The binder, a nanobody, covered a surface of helices, strands and loops where exposed hydrophobic side chains lay beside several acidic ones. This surface belonged to an MntA family adenylyltransferase antitoxin from a type VII toxin-antitoxin system of Sellimonas, possibly represented by a single domain. All structures were computer models, and every effect on binding was predicted from them rather than measured.

Target sequence: MCYTIDEIREKIEDTAQKYQIQQIILFGSYAKGTATEESDIDFVVHYGENCRGLKCIEFQLGLEDVLGKEVDVVNIKQVPHYLTRDILKEGLILYDVDRTRDEIDRRNHQVLQRYTEVTRAV

Starting nanobody: QVQLVESGGGSVQAGGSLRLSCAASGVTGPILRMGWFRQAPGKQREFVAAIEVGSGETYYADSVKGRFTITRDNAKNTMYLQMDSLKPEDTAVYYCNANILLPGKLAGRYWGQGTQVTVSS

Predicted structure:
Amino acid sequence: MCYTIDEIREKIEDTAQKYQIQQIILFGSYAKGTATEESDIDFVVHYGENCRGLKCIEFQLGLEDVLGKEVDVVNIKQVPHYLTRDILKEGLILYDVDRTRDEIDRRNHQVLQRYTEVTRAV
Amino acid sequence: QVQLVESGGGSVQAGGSLRLSCAASGVTGPILRMGWFRQAPGKQREFVAAIEVGSGETYYADSVKGRFTITRDNAKNTMYLQMDSLKPEDTAVYYCNANILLPGKLAGRYWGQGTQVTVSS
Repeated sequence: MCYTIDEIREKIEDTAQKYQIQQIILFGSYAKGTATEESDIDFVVHYGENCRGLKCIEFQLGLEDVLGKEVDVVNIKQVPHYLTRDILKEGLILYDVDRTRDEIDRRNHQVLQRYTEVTRAV
Repeated sequence: QVQLVESGGGSVQAGGSLRLSCAASGVTGPILRMGWFRQAPGKQREFVAAIEVGSGETYYADSVKGRFTITRDNAKNTMYLQMDSLKPEDTAVYYCNANILLPGKLAGRYWGQGTQVTVSS
């Protein structure tokens, strides 16, 4: 059985706070609604000033512990510029220290509506 | 398509040295990080060492600091782990790991098949 987006958000929150993460974006099959039980969970992460080096590895392992499966974590600073726009337009924000829940929900709703409209377009 | 192949494992007496290699092939995008994990029988897999490809920064588990050195050969997409002053508790299967950014998929996390390291007292 695949996690829902809300289940993922709830399970990762304490770990994100522990490592003082700036933002976590859900990407890939879970964000698009095409995940299977075999799918990895893909995250793009804005690490904070206090999560560097070995702590970033510990953060990734911590996410795997709370989710009970392997995850892919990409540091947004390592993404080539030509992919950054797609991540920000297609990803779902699960955690963000600078945004309210309402701001996050409004933005995520727009992304989710796009997936529904593309599916029905032809 | 992406394959990671470890080599260099074997048996050695305590105090000895081994050098592990991990060669990456079938890579069509940037490699972001390469590293080593290990797993002894009956224990959970643990982090050993990693190198960030862009910056060259290296990271080590406390249990291996000062004894192990990770390096990378850019020309060959090959990573090495020099293991000195080996102890019996270093006995494990060592796995190469890489995070690779791929077009059409944001990232992939890849593992080798493992190479056995045995340190006898």

Residues were numbered sequentially along each chain, without an antibody numbering scheme. Initially, the binder's framework residues F37 and F47 covered target L54, I57 and L61, while its R45 and W111 engaged target E70. In CDR2, E52 hydrogen-bonded to target Q78, and CDR3 reached across the target's strands. Every substitution was made in the binder and compared with the baseline, the best design up to that step.

The first step, Y59V, replaced a CDR2 tyrosine that lay against target G53. The variant ranked higher and became the baseline. Valine kept that contact and added target L54, although binder L106 lost touch with target I87. A compact, branched side chain probably fitted the start of this helix more closely.

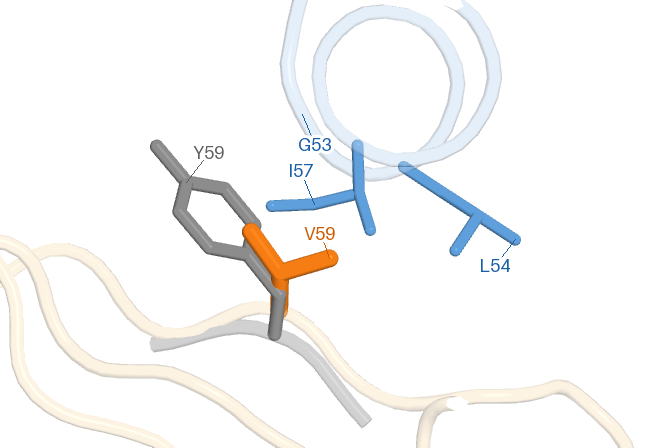
Y59V beside target G53, L54 and I57, with the old side chain gray, the new one orange and target residues blue. In every panel, a dashed line is a polar contact in that particular model; only those that persist from model to model count as bonds in the text.

A107S changed a CDR3 alanine that grazed target D42, D72 and V74. Predicted affinity was essentially unchanged, and alanine stayed. Serine formed a hydrogen bond with D72, which may only have repaid the cost of displacing water from both partners.

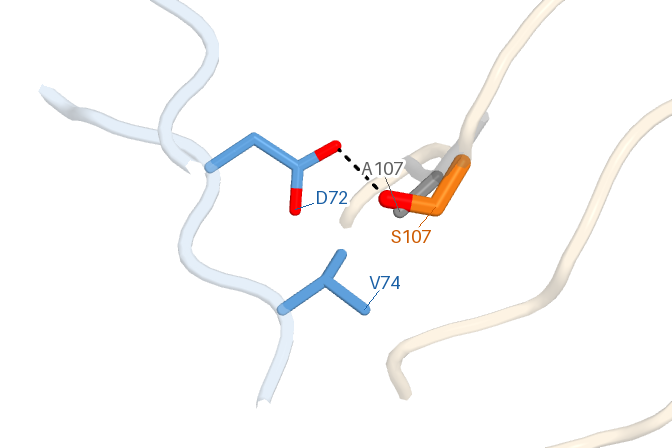
A107S with target D72 and V74.

A107R put a long, positive side chain in place of the same lightly contacting alanine. It gave a predicted loss. Arginine merely brushed target D72, forming no salt bridge, and binder R33 lost its contacts with target I57 and Q60. The extra bulk may have disturbed the surrounding fit.

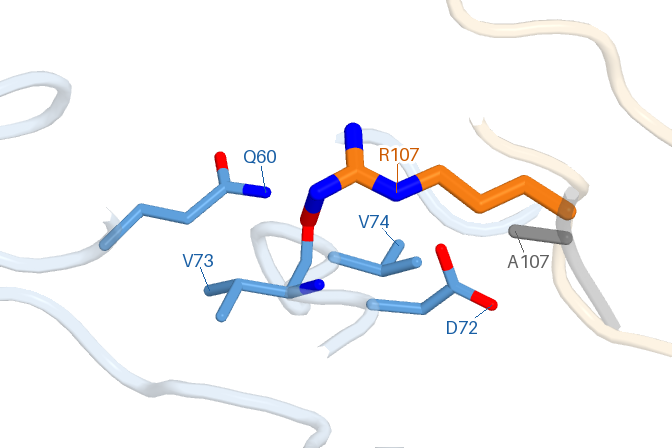
A107R with target Q60, D72, V73 and V74.

L106E introduced a charge where a CDR3 leucine touched target F27 and V74. The design ranked about level with the baseline and was not retained. Glutamate lay against target G28, while binder P30 reached target P80 and binder L101 reached F27. Contacts with target I57, L61 and Q78 were lost elsewhere, so the changes may have offset one another.

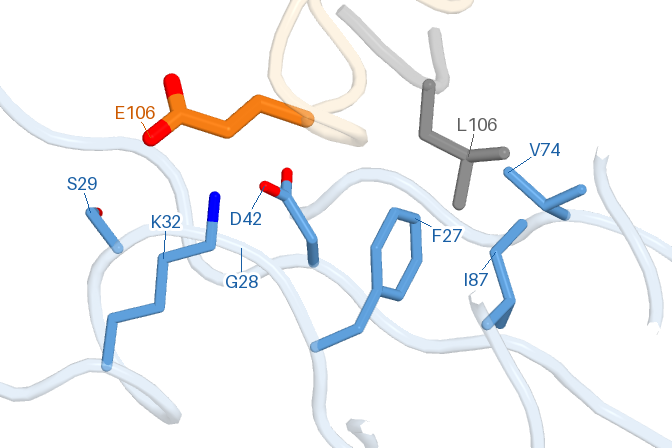
L106E with target F27, G28, S29, K32, D42, V74 and I87.

R109M removed a CDR3 arginine that formed a salt bridge with target E64 and a backbone hydrogen bond with target D72. It was predicted to diminish binding. The backbone bond survived, but the salt bridge disappeared, as did the bond from binder W111 to target E70. Added hydrophobic contacts at binder L106 and A107 apparently did not compensate for these polar losses.

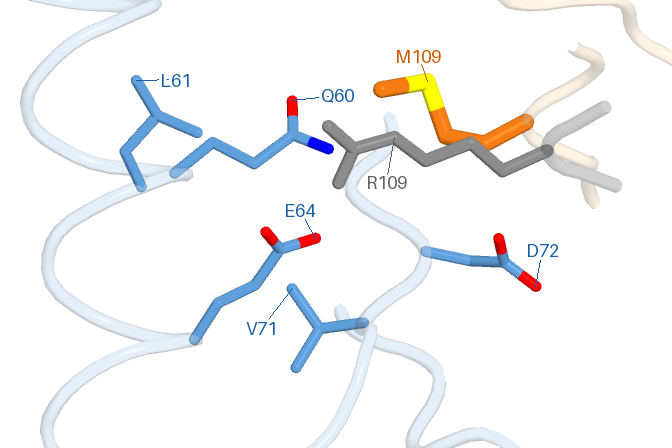
R109M with target Q60, L61, E64, V71 and D72.

V59L lengthened the valine resting against target G53 and L54. This variant ranked lower. Like the original tyrosine, leucine contacted G53 without L54, and binder L106 again reached target I87. The pattern suggested that shape mattered here beyond hydrophobicity alone.

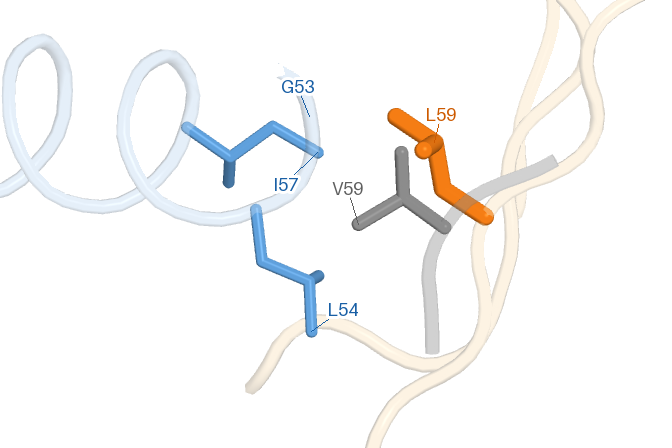
V59L with target G53, L54 and I57.

R109L exchanged the arginine linked to target E64 and D72 for a branched hydrocarbon. Predicted affinity decreased. Leucine only skimmed target Q60, V71 and D72, and the salt bridge, the backbone bond and the bond from binder W111 to target E70 were all lost. As with methionine, a nonpolar side chain seemed poorly matched to these acidic surroundings.

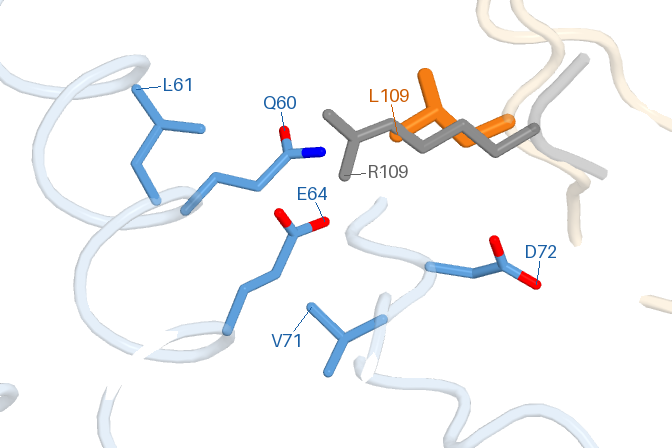
R109L with target Q60, L61, E64, V71 and D72.

A107T returned to the alanine near target D42, D72 and V74. There was no appreciable predicted change, and the baseline stood. Threonine settled against V74 and binder L106 regained target I87, but binder R33 and F37 lost target I57 and L61, respectively. The position appeared to tolerate small side chains without profiting from them.

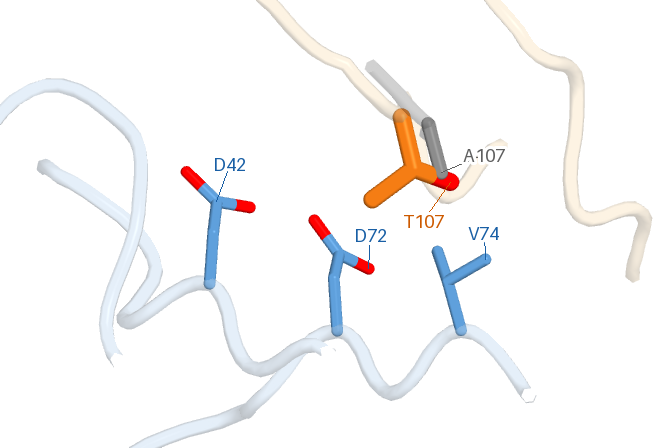
A107T with target D42, D72 and V74.

L106D placed a short acid where leucine met target F27 and V74. It ranked much the same as the baseline and was set aside. Aspartate hydrogen-bonded to the backbone of target S29 but sat near the like-charged target D42. Binder P30 replaced L101 against target P80, and binder A107 met target D72. Both acids were thus tolerated, perhaps because the interface could rearrange around them.

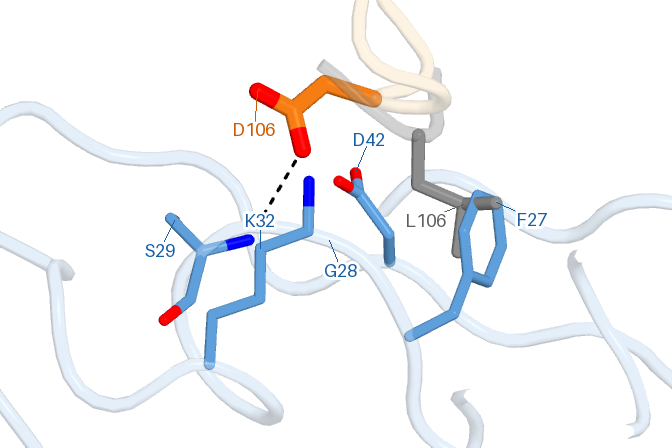
L106D with target F27, G28, S29, K32 and D42, the old binder superimposed on the new pose.

R33W+L101V altered a CDR1 arginine, which lay against target I57 and hydrogen-bonded to Q60, and a CDR3 leucine, which covered target P80 and L83. Together they produced a predicted loss. Tryptophan made only glancing contact with I57, and valine kept P80 without L83, though binder L106 regained target I87. Either weakened site could have been responsible.

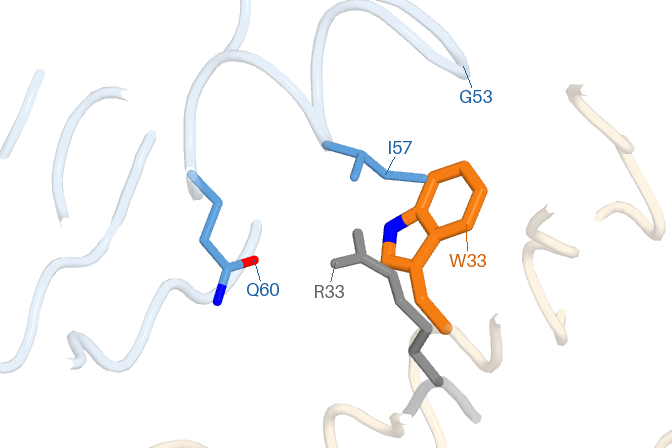
R33W, from R33W+L101V, with target G53, I57 and Q60.

N99K extended a CDR3 asparagine that had only slight contact with target V73. The design ranked lower. Yet lysine lay along V73 and hydrogen-bonded to its backbone and to target Q60, while binder R109 gained a bond to the backbone of target V71. The contacts did not explain the result, although partly burying a charge may have been costly.

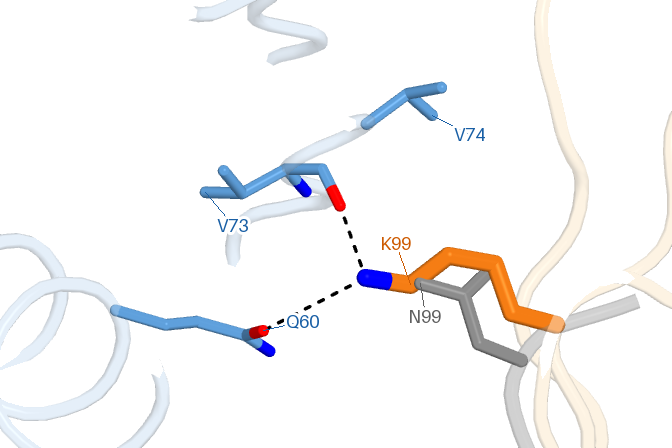
N99K with target Q60, V73 and V74.

L101Y put an aromatic ring in place of the leucine on target P80 and L83. Predicted affinity fell. Tyrosine contacted target Y82 and L83 but left P80, and binder R109 gained a bond to the backbone of target V71. The ring may have been too large to occupy leucine's place against the proline.

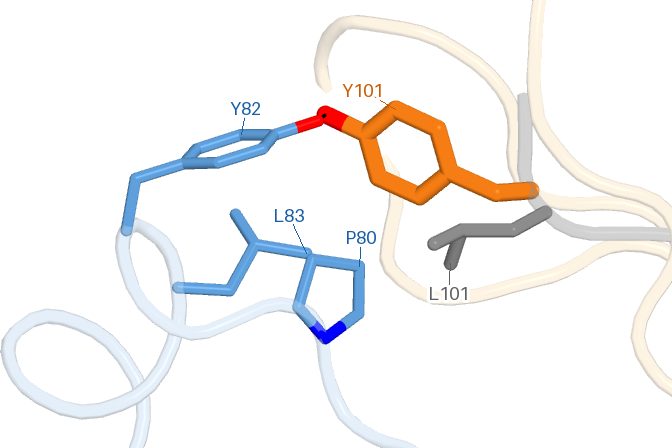
L101Y with target P80, Y82 and L83.

G108H added a side chain to a CDR3 glycine in marginal contact with target D72. This gave a predicted gain and was carried into the baseline alongside Y59V. Histidine hydrogen-bonded to target D40, plausibly helping by offering a donor to an acidic group that glycine could not reach.

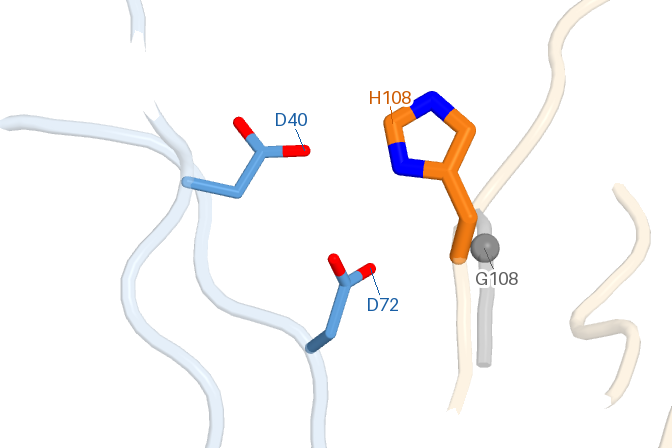
G108H with target D40 and D72.

L32D replaced a CDR1 leucine nestled against target V74 and Q78. A large predicted loss followed. Aspartate retained only a faint contact with Q78, and binder L101 now touched V74. A short, charged group was probably a poor replacement for the hydrophobic cover that leucine had provided.

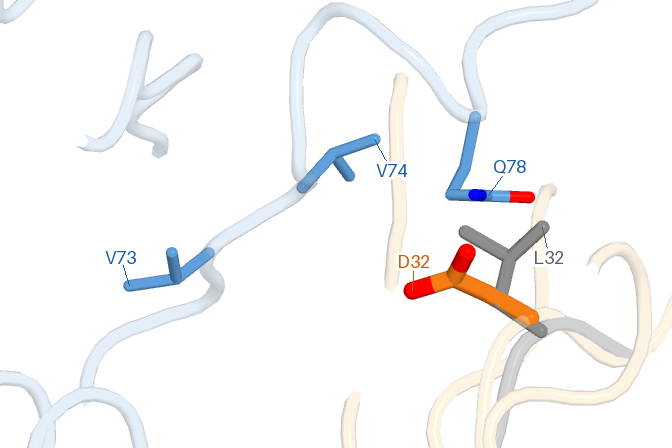
L32D with target V73, V74 and Q78.

L101K introduced a positive charge at the leucine that, in this baseline, rested on target P80. It was predicted to diminish binding sharply. The complex could not be modelled reliably, so no new contacts could be assigned. A charge may have been ill suited to this hydrophobic patch, but the structural cause remained uncertain.

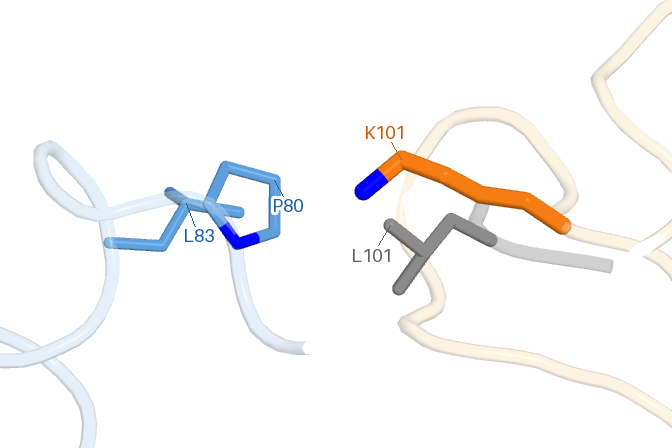
L101K with target P80 and L83.

R33N+R109T shortened two arginines. Binder R33 had contacted target I57 and Q60, while R109 had formed salt bridges with target E64 and E70 and a backbone bond with D72. The pair ranked higher and became the baseline. Asparagine hydrogen-bonded to target Q78, against which binder E52 now also packed. Threonine kept the backbone bond and added a side-chain bond to D72, which neither methionine nor leucine could offer. Short polar groups may have suited these sites better than long, flexible ones, but neither substitution was tested alone.

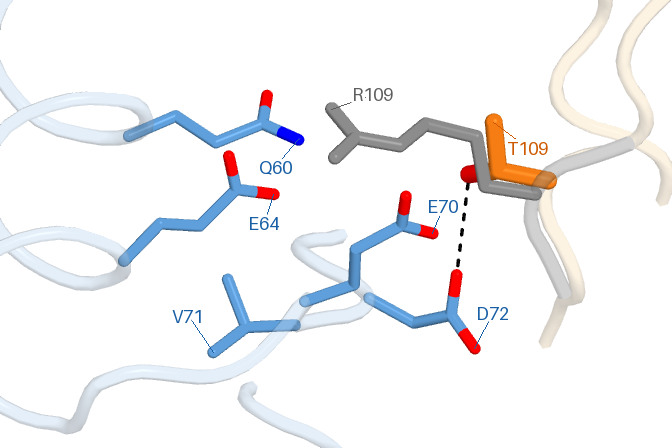
R109T, from R33N+R109T, with target Q60, E64, E70, V71 and D72.

The best design overall carried R33N+Y59V+G108H+R109T. It ranked far higher than the starting nanobody, and its interface was predicted with moderate confidence.

Final nanobody: QVQLVESGGGSVQAGGSLRLSCAASGVTGPILNMGWFRQAPGKQREFVAAIEVGSGETVYADSVKGRFTITRDNAKNTMYLQMDSLKPEDTAVYYCNANILLPGKLAHTYWGQGTQVTVSS

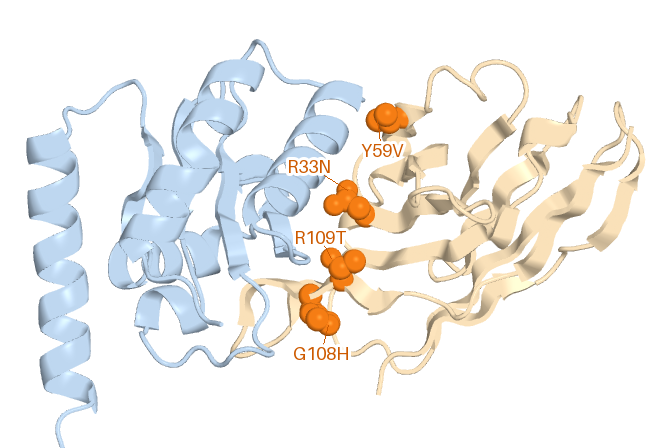
The final complex, with the target pale blue, the binder pale orange and side chains that differ from the start as orange spheres.

On the target's hydrophobic patches, the predictions favored closely fitting nonpolar side chains: valine at binder position 59 against target G53 and L54, leucine at 32 near target V74 and Q78, and leucine at 101 on target P80. Binder F37 and F47 still covered target L54, I57 and L61, though neither was varied. Binder L106 contacted target F27, V44, V74 and I87, but could be exchanged for an acid with little predicted effect.

Around the polar residues, the predictions favored well-placed hydrogen-bonding groups. Target Q78 was held by binder N33, E52 and the backbone of L32. Target D72 bonded to binder T109 and to H108, which had earlier engaged D40; the support for N33 and T109 applied only to the pair. Binder K105 formed salt bridges with target D42 and D72, and binder R45 with target E70, although these positions were untested. The predictions argued most strongly against aspartate at binder position 32 and lysine at 101. They also disfavored larger side chains at 59, tyrosine at 101, nonpolar residues at 109, and long basic residues at 99 or 107.